# Substitutions in a minibinder against a *Simonsiella muelleri* peptidase domain

The target is the Peptidase M15A C-terminal domain-containing protein from *Simonsiella muelleri*.

Target sequence: MTEEVKQEWADENIVNVYVDDISEEAKVPPEAQEPPKPLPKPVDLITPNFALSEFTKSDTANRLGLKNIPNNQERANIKRVAEWLEKLRELLAEKHGRVIPIRITSGFRSAEVNKRVGGRPNSAHRYGLATDIQAVGLSIKQLTYDIYEFIEAGKLPRPDQLIREMPKGGGQWVHVGLSHGQPRGQYMVYEVIAATGRNGYKTVGAFKNPELA

Starting binder sequence: SDEFVRRVDYYSDQNDDTASRLWAARGRGDAAAARRLQREFDRLEEEYDEFEERNPEDAARYEARDAARRW

All structures and binding effects here are computed predictions, not experimental measurements.

## Round 1: A19M

A19, in the binder's first helix, rests against target Y127. Is predicted binding worse or better with A19M?

Result: Better, and A19M is carried forward. Methionine reaches target H180 as well as Y127, the binder shifts, and its Q38 gains a hydrogen bond to H180. The longer nonpolar side chain probably fills space that alanine leaves open.

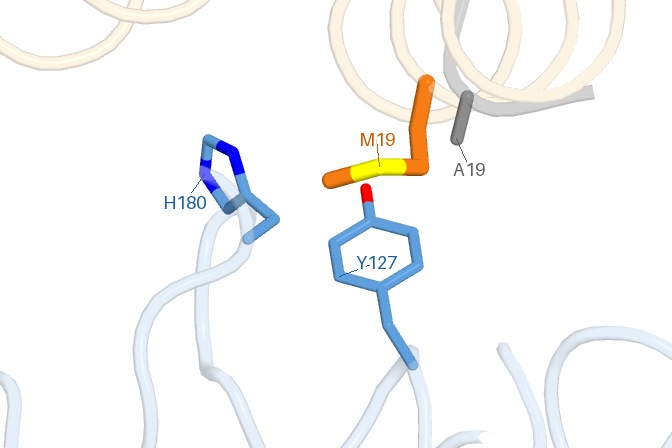
A19M beside target Y127 and H180, with the old side chain gray, the new one orange and target residues blue. Each close-up shows one of several predicted models, with close polar atoms joined by dashes; the text follows the consensus of the predictions, so the two can differ.

## Round 2: D66G and A68G

In the binder's terminal loop, D66 lies against target R116 and V117, while A68 has no lasting contact. True or false: the D66G/A68G variant is predicted to bind less tightly than the best design so far.

Result: False; predicted binding is far tighter, and both substitutions stay. G66 forms a backbone-to-backbone hydrogen bond with target V117, and the G68 backbone bonds to target Y201. Binder Y62, R70 and W71 also gain contacts. Glycine's small size and flexibility may let the loop settle closer, though neither substitution can be credited alone.

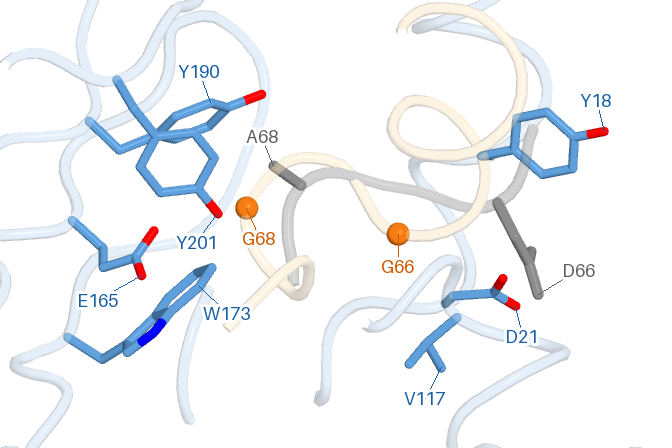
D66G and A68G with target residues including V117, W173, Y190 and Y201.

## Round 3: L22S and R70M

Binder L22, in the first helix, grazes target H180. Loop residue R70 packs against target R120 and Y201 and bonds to both through its backbone, despite sharing R120's positive charge. Evaluate L22S with R70M: is the predicted binder better, worse or equivalent?

Result: A far worse binder is predicted, so neither is kept. S22 has no stable contact, and M70 removes the like charge but loses the Y201 bond. Binder R26 and Q38 lose their hydrogen bonds to target H180, which may contribute to the decline.

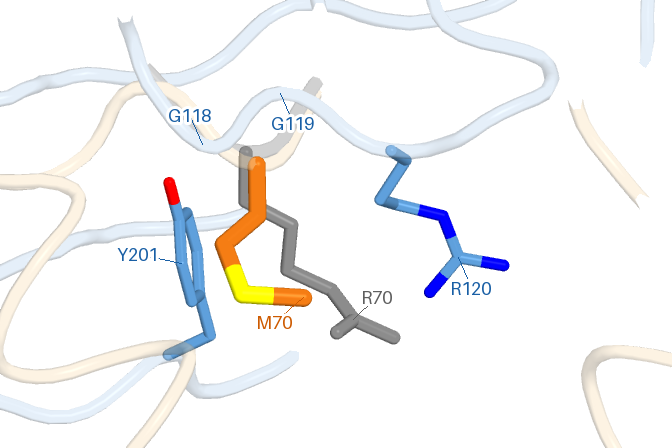
R70M with target G118, G119, R120 and Y201.

## Round 4: N15R

N15, in the binder's first helix, sits against target N122. How does N15R alter the modelled interaction?

Result: The modelled interaction is greatly diminished, and N15 stays. The variant cannot be placed reliably on the target, so its contacts are unknown. Arginine may simply be too long for a site that accommodates asparagine.

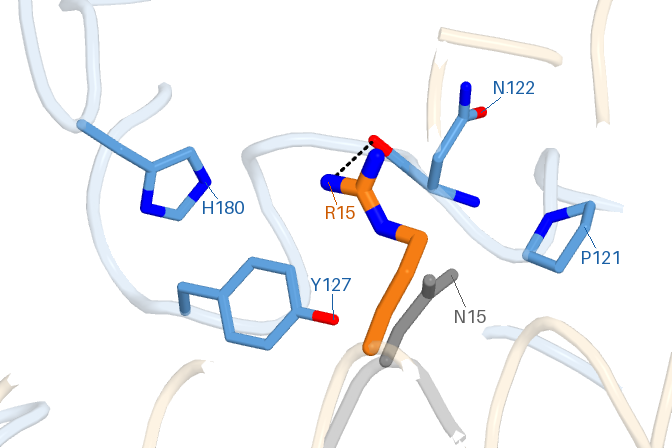
N15R with target P121, N122, Y127 and H180.

## Round 5: W23Y and D49W

The binder's first-helix W23 touches target Q73, and its second-helix D49 forms a salt bridge with target R120. With W23Y and D49W, would the binder be expected to hold on more firmly?

Result: No, the predicted hold is much weaker, and both are dropped. Y23 keeps Q73 and adds a hydrogen bond to target N77, while W49 merely packs against R120. Losing the charge pair is a plausible cause, but binder N15, Q38 and F41 also lose contacts.

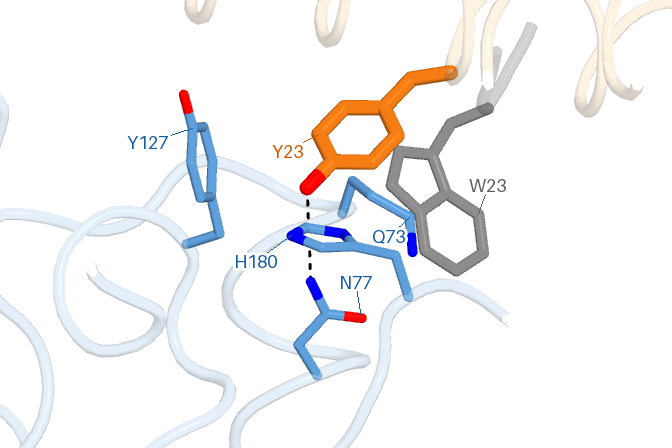
W23Y with target Q73, N77, Y127 and H180.

## Round 6: R65Q and R69V

Binder R65, in the third helix, touches target Y18 and R116 through G118 and bonds to the K115 backbone. Loop residue R69 contacts target R109, V117 and W173 and forms a salt bridge with D132. Is computed binding worse or better with R65Q and R69V?

Result: Worse, so both arginines remain. Q65 touches only G118. V69 keeps the packing and a backbone bond to R109 but loses the salt bridge. Arginine's reach and charge may both matter here.

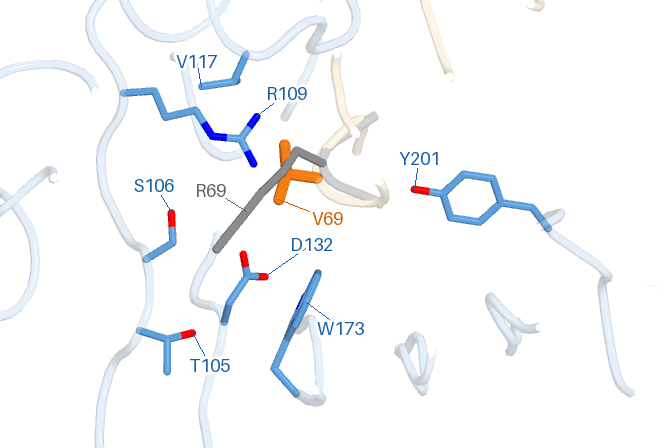
R69V with target residues including R109, V117, D132 and W173.

## Round 7: V5E and E63H

The binder's first-helix V5 brushes target K115, and its third-helix E63 leans on target Y201. True or false: the V5E/E63H variant is expected to bind less tightly than the best design so far.

Result: False; it is predicted to bind more tightly, and both are carried forward. E5 forms a salt bridge with K115, and H63 hydrogen-bonds to the target's G118 backbone. Either gain, or both, may outweigh the loss of binder E52's salt bridge to target R120.

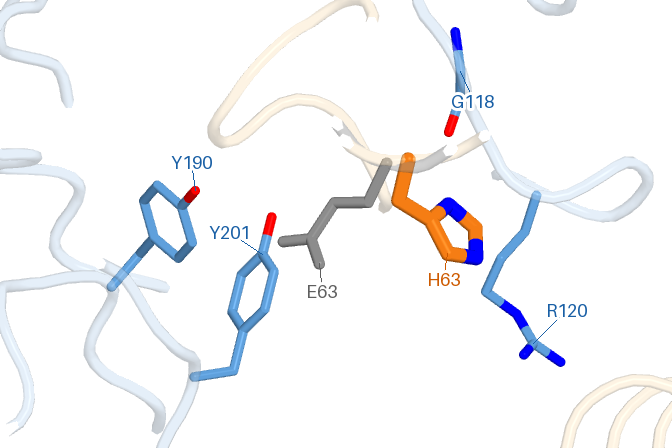
E63H with target G118, R120, Y190 and Y201.

## Round 8: M19W and A67V

Binder M19 contacts target Y127 and H180, while A67 in the loop meets target Y190. Evaluate M19W with A67V: is the modelled binder better, worse or equivalent?

Result: About equivalent, and neither is adopted. W19 adds target N77 to its contacts, V67 trades Y190 for target I22 and P167, and binder E5 loses its salt bridge. Gains and losses may cancel, and position 19 appears to have room for a large ring.

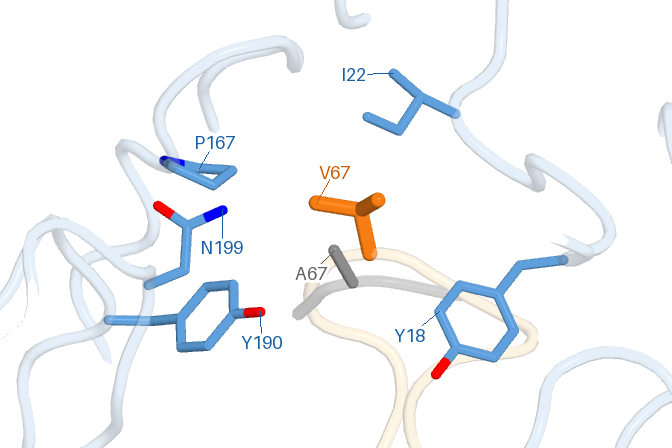
A67V with target residues including I22, P167 and Y190.

## Round 9: F41H and R65D

F41, in the binder's second helix, packs against target N122, Y127 and H180. Binder R65 lies along target K115 through G118. How do F41H and R65D alter the predicted interaction?

Result: The predicted interaction is diminished, and both are set aside. H41 hydrogen-bonds to H180 but leaves N122 and Y127, while D65 only skims target V17, D21 and V117. Reduced packing at either position could be responsible.

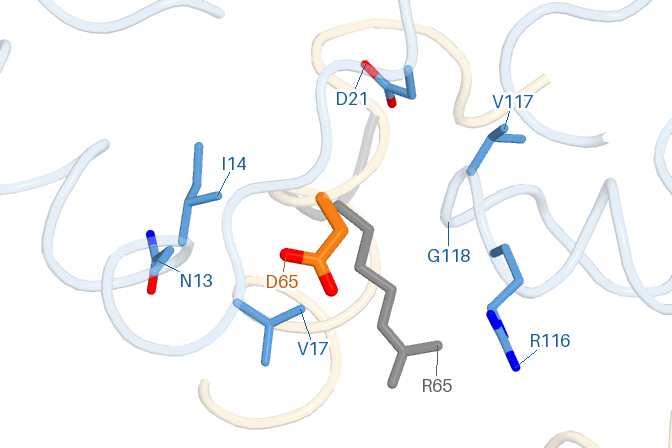
R65D with target residues including V17, D21, R116 and V117.

## Round 10: W23M and G68A

Binder W23 rests on target Q73, and the backbone of binder G68 bonds to target Y201. Would W23M and G68A give a firmer predicted hold?

Result: No, a less firm one, so neither stays. M23 still touches Q73. A68 packs against target W173, but the binder backbone at 68 and 70 no longer bonds to Y201. The added methyl group may displace the loop, consistent with round 2, although W23M could share the blame.

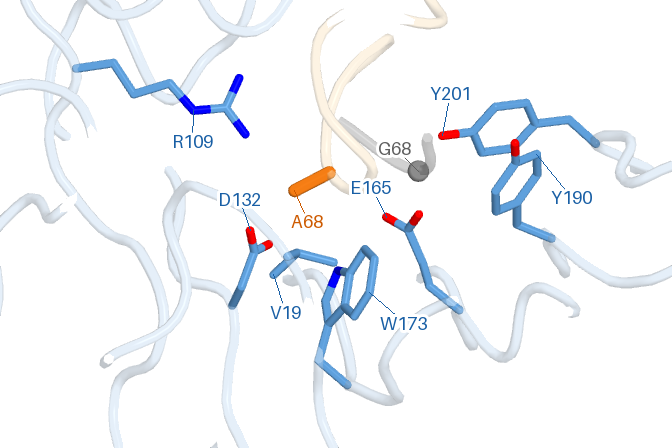
G68A with target residues including W173, Y190 and Y201.

## Round 11: A64I

A64, in the binder's third helix, makes no persistent target contact. Is modelled binding worse or better with A64I?

Result: Worse, and A64 is retained. Isoleucine finds no steady partner either, yet binder G68 and R69 lose their backbone bonds to target Y201 and R109. The effect seems indirect, perhaps because the branched side chain disturbs the neighboring loop.

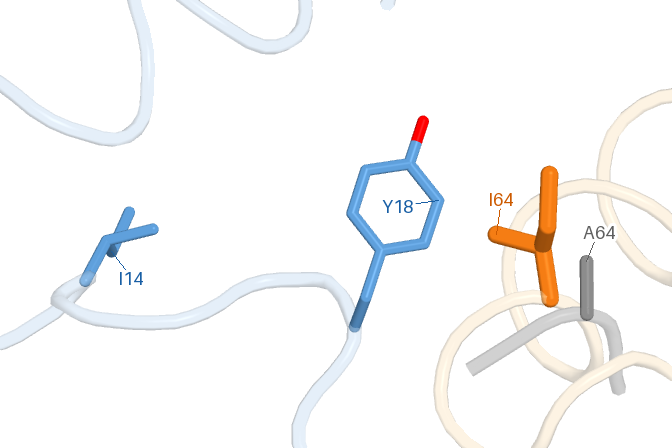
A64I with target I14 and Y18.

## Round 12: Y62V and A67Y

The binder's third-helix Y62 covers target K115, G118 and G119 and bonds to the G119 backbone. Binder A67 touches target Y190. True or false: the Y62V/A67Y variant is computed to bind less tightly than the best design so far.

Result: True, computed binding is weaker, and both are dropped. V62 retains only G118, while Y67 finds a different patch that includes target I14, V19 and I22. The new packing may not make up for losing the ring and hydroxyl at 62.

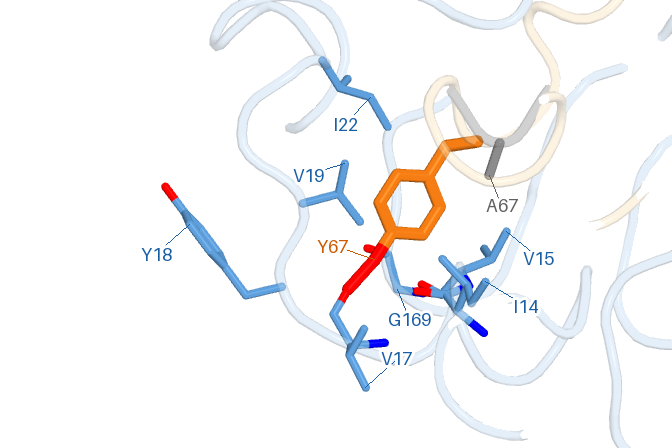
A67Y with target residues including I14, V19, I22 and G169.

## Round 13: E5R and R26V

In the binder's first helix, E5 pairs with target K115 and R26 hydrogen-bonds to the target's H180 backbone. Evaluate E5R with R26V: is the expected binder better, worse or equivalent?

Result: A far worse binder is expected, so neither is kept. R5 lies against target W9 instead, V26 has no lasting contact, and the binder's loop contacts rearrange. Repulsion from K115 and valine's lack of a hydrogen-bonding side chain are both plausible causes.

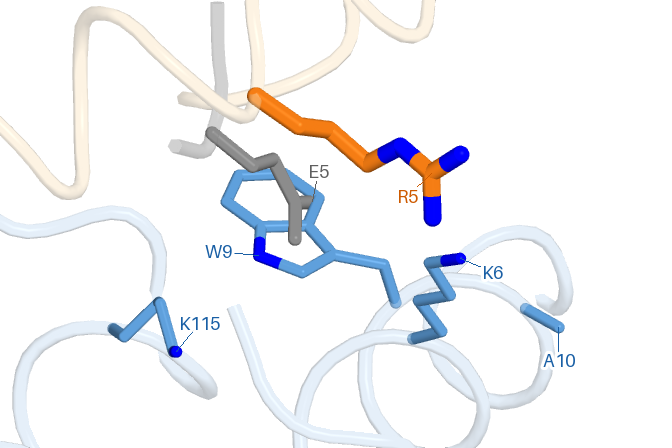
E5R with target K6, W9, A10 and K115.

## Round 14: D9G and R70P

The binder's first-helix D9 forms a salt bridge with target K115, and binder R70 engages target R120 and Y201. How do D9G and R70P alter the computed interaction?

Result: They leave it essentially unaltered and are not adopted. G9 loses the salt bridge, while P70 keeps the packing and the backbone bond to R120. Backbone bonds to Y201 disappear, but binder R69 gains a salt bridge with target E165. That gain and reduced repulsion near R120 may offset the losses.

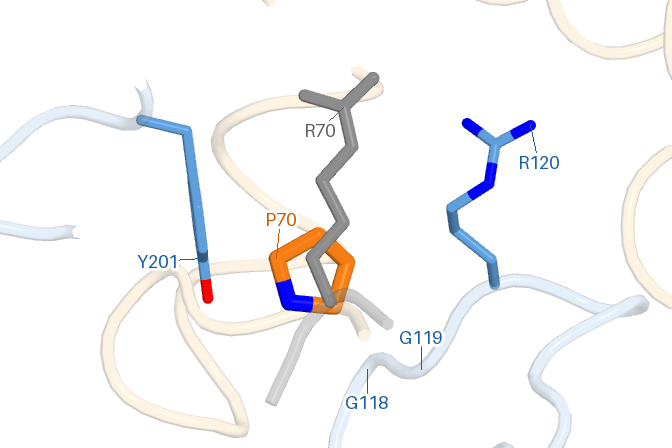
R70P with target G118, G119, R120 and Y201.

## Round 15: E45Y

E45, in the binder's second helix, touches and hydrogen-bonds to target N122. With E45Y, would the binder be predicted to hold on more firmly?

Result: No, less firmly, and E45 stays. Tyrosine still packs against N122 but bonds to target R184 instead. This suggests that the carboxylate's bond to N122 is worth more than its replacement.

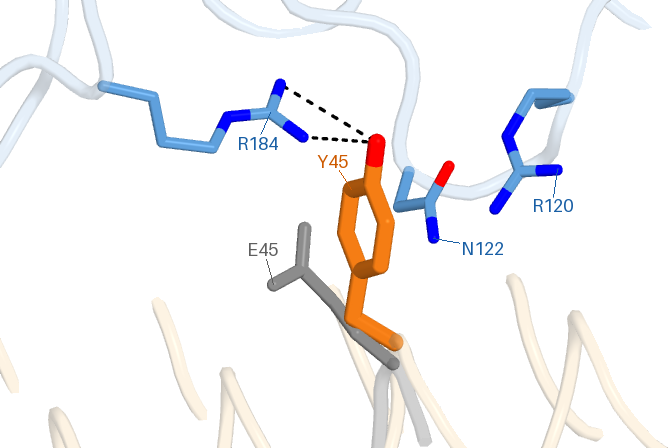
E45Y with target R120, N122 and R184.

## Round 16: S12E and W71Q

The binder's first-helix S12 hydrogen-bonds to target R126. Its terminal W71 nestles among target R120, Q161, I163, M188 and Y201, with a backbone bond to S123. Is predicted binding worse or better with S12E and W71Q?

Result: Worse, so neither is retained. E12 loses the R126 bond despite its complementary charge and makes only glancing contacts. Q71 keeps S123, I163 and Y201 and adds target H175, but loses the rest. Glutamate may be too long for its site, or glutamine too small to replace tryptophan.

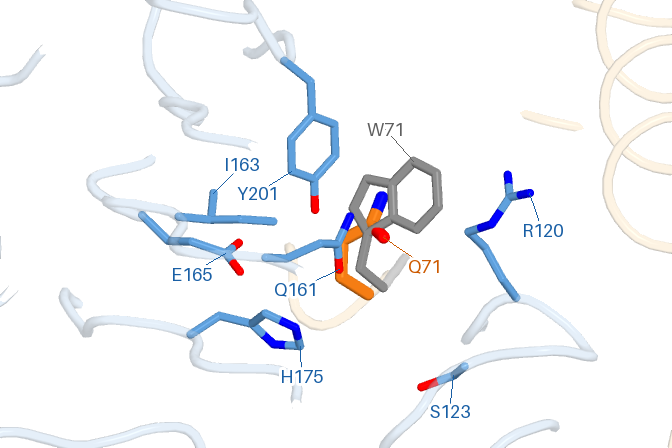
W71Q with target residues including S123, I163, H175 and Y201.

## Round 17: E52I and Y62E

The binder's second-helix E52 hardly reaches target R120, while binder Y62 lies across target K115, G118 and G119. True or false: the E52I/Y62E variant is predicted to bind less tightly than the best design so far.

Result: True, predicted binding is far weaker, and both are dropped. The binder shifts, I52 meets target W9, and E62 has no stable partner. Binder Q38, H63 and R65 lose hydrogen bonds. As in round 12, removing Y62 may unseat the third helix, though neither round isolates that substitution.

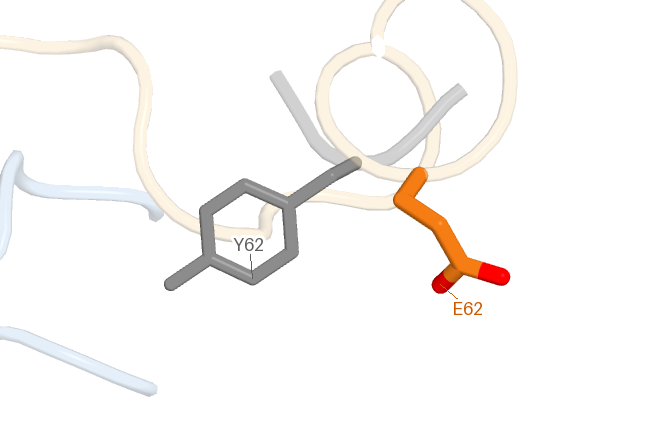
Y62E, with the old binder laid onto the new pose and no target residue close enough to be drawn.

## The best design overall

The design from round 7 ranks highest. It carries V5E, A19M, E63H, D66G and A68G, is predicted to bind far better than the start, and has a confidently modelled interface.

Final binder sequence: SDEFERRVDYYSDQNDDTMSRLWAARGRGDAAAARRLQREFDRLEEEYDEFEERNPEDAARYHARGAGRRW

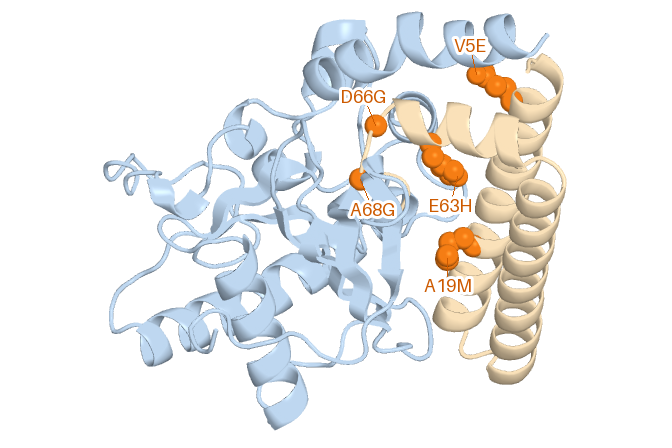
The final complex, with the target pale blue, the binder pale orange and side chains that differ from the start as orange spheres.

## What this target wants from a binder

The predictions favor sizeable nonpolar side chains at binder positions 19 and 41, against target Y127 and H180. Around them, they favor compact polar residues at 12 and 15 and hydrogen bonding from binder R26, Q38 and E45. Acidic residues at 5, 16 and 49 complement target K115, R126 and R120, respectively, although an individual salt bridge to K115 appears dispensable.

Toward the binder's C-terminus, the preferred design lays Y62, H63 and R65 along target K115 through G119. Glycines at 66 and 68 appear to let the loop backbone approach the target, with long R69 and aromatic W71 supplying the packing.

The predictions argue against arginine at 15, isoleucine at 64 and tyrosine at 45, each tested alone. Less certainly, because the substitutions come in pairs, they disfavor reversing the charge at 5, removing it at 49, or replacing binder R26, Y62, R65 or W71 with smaller residues.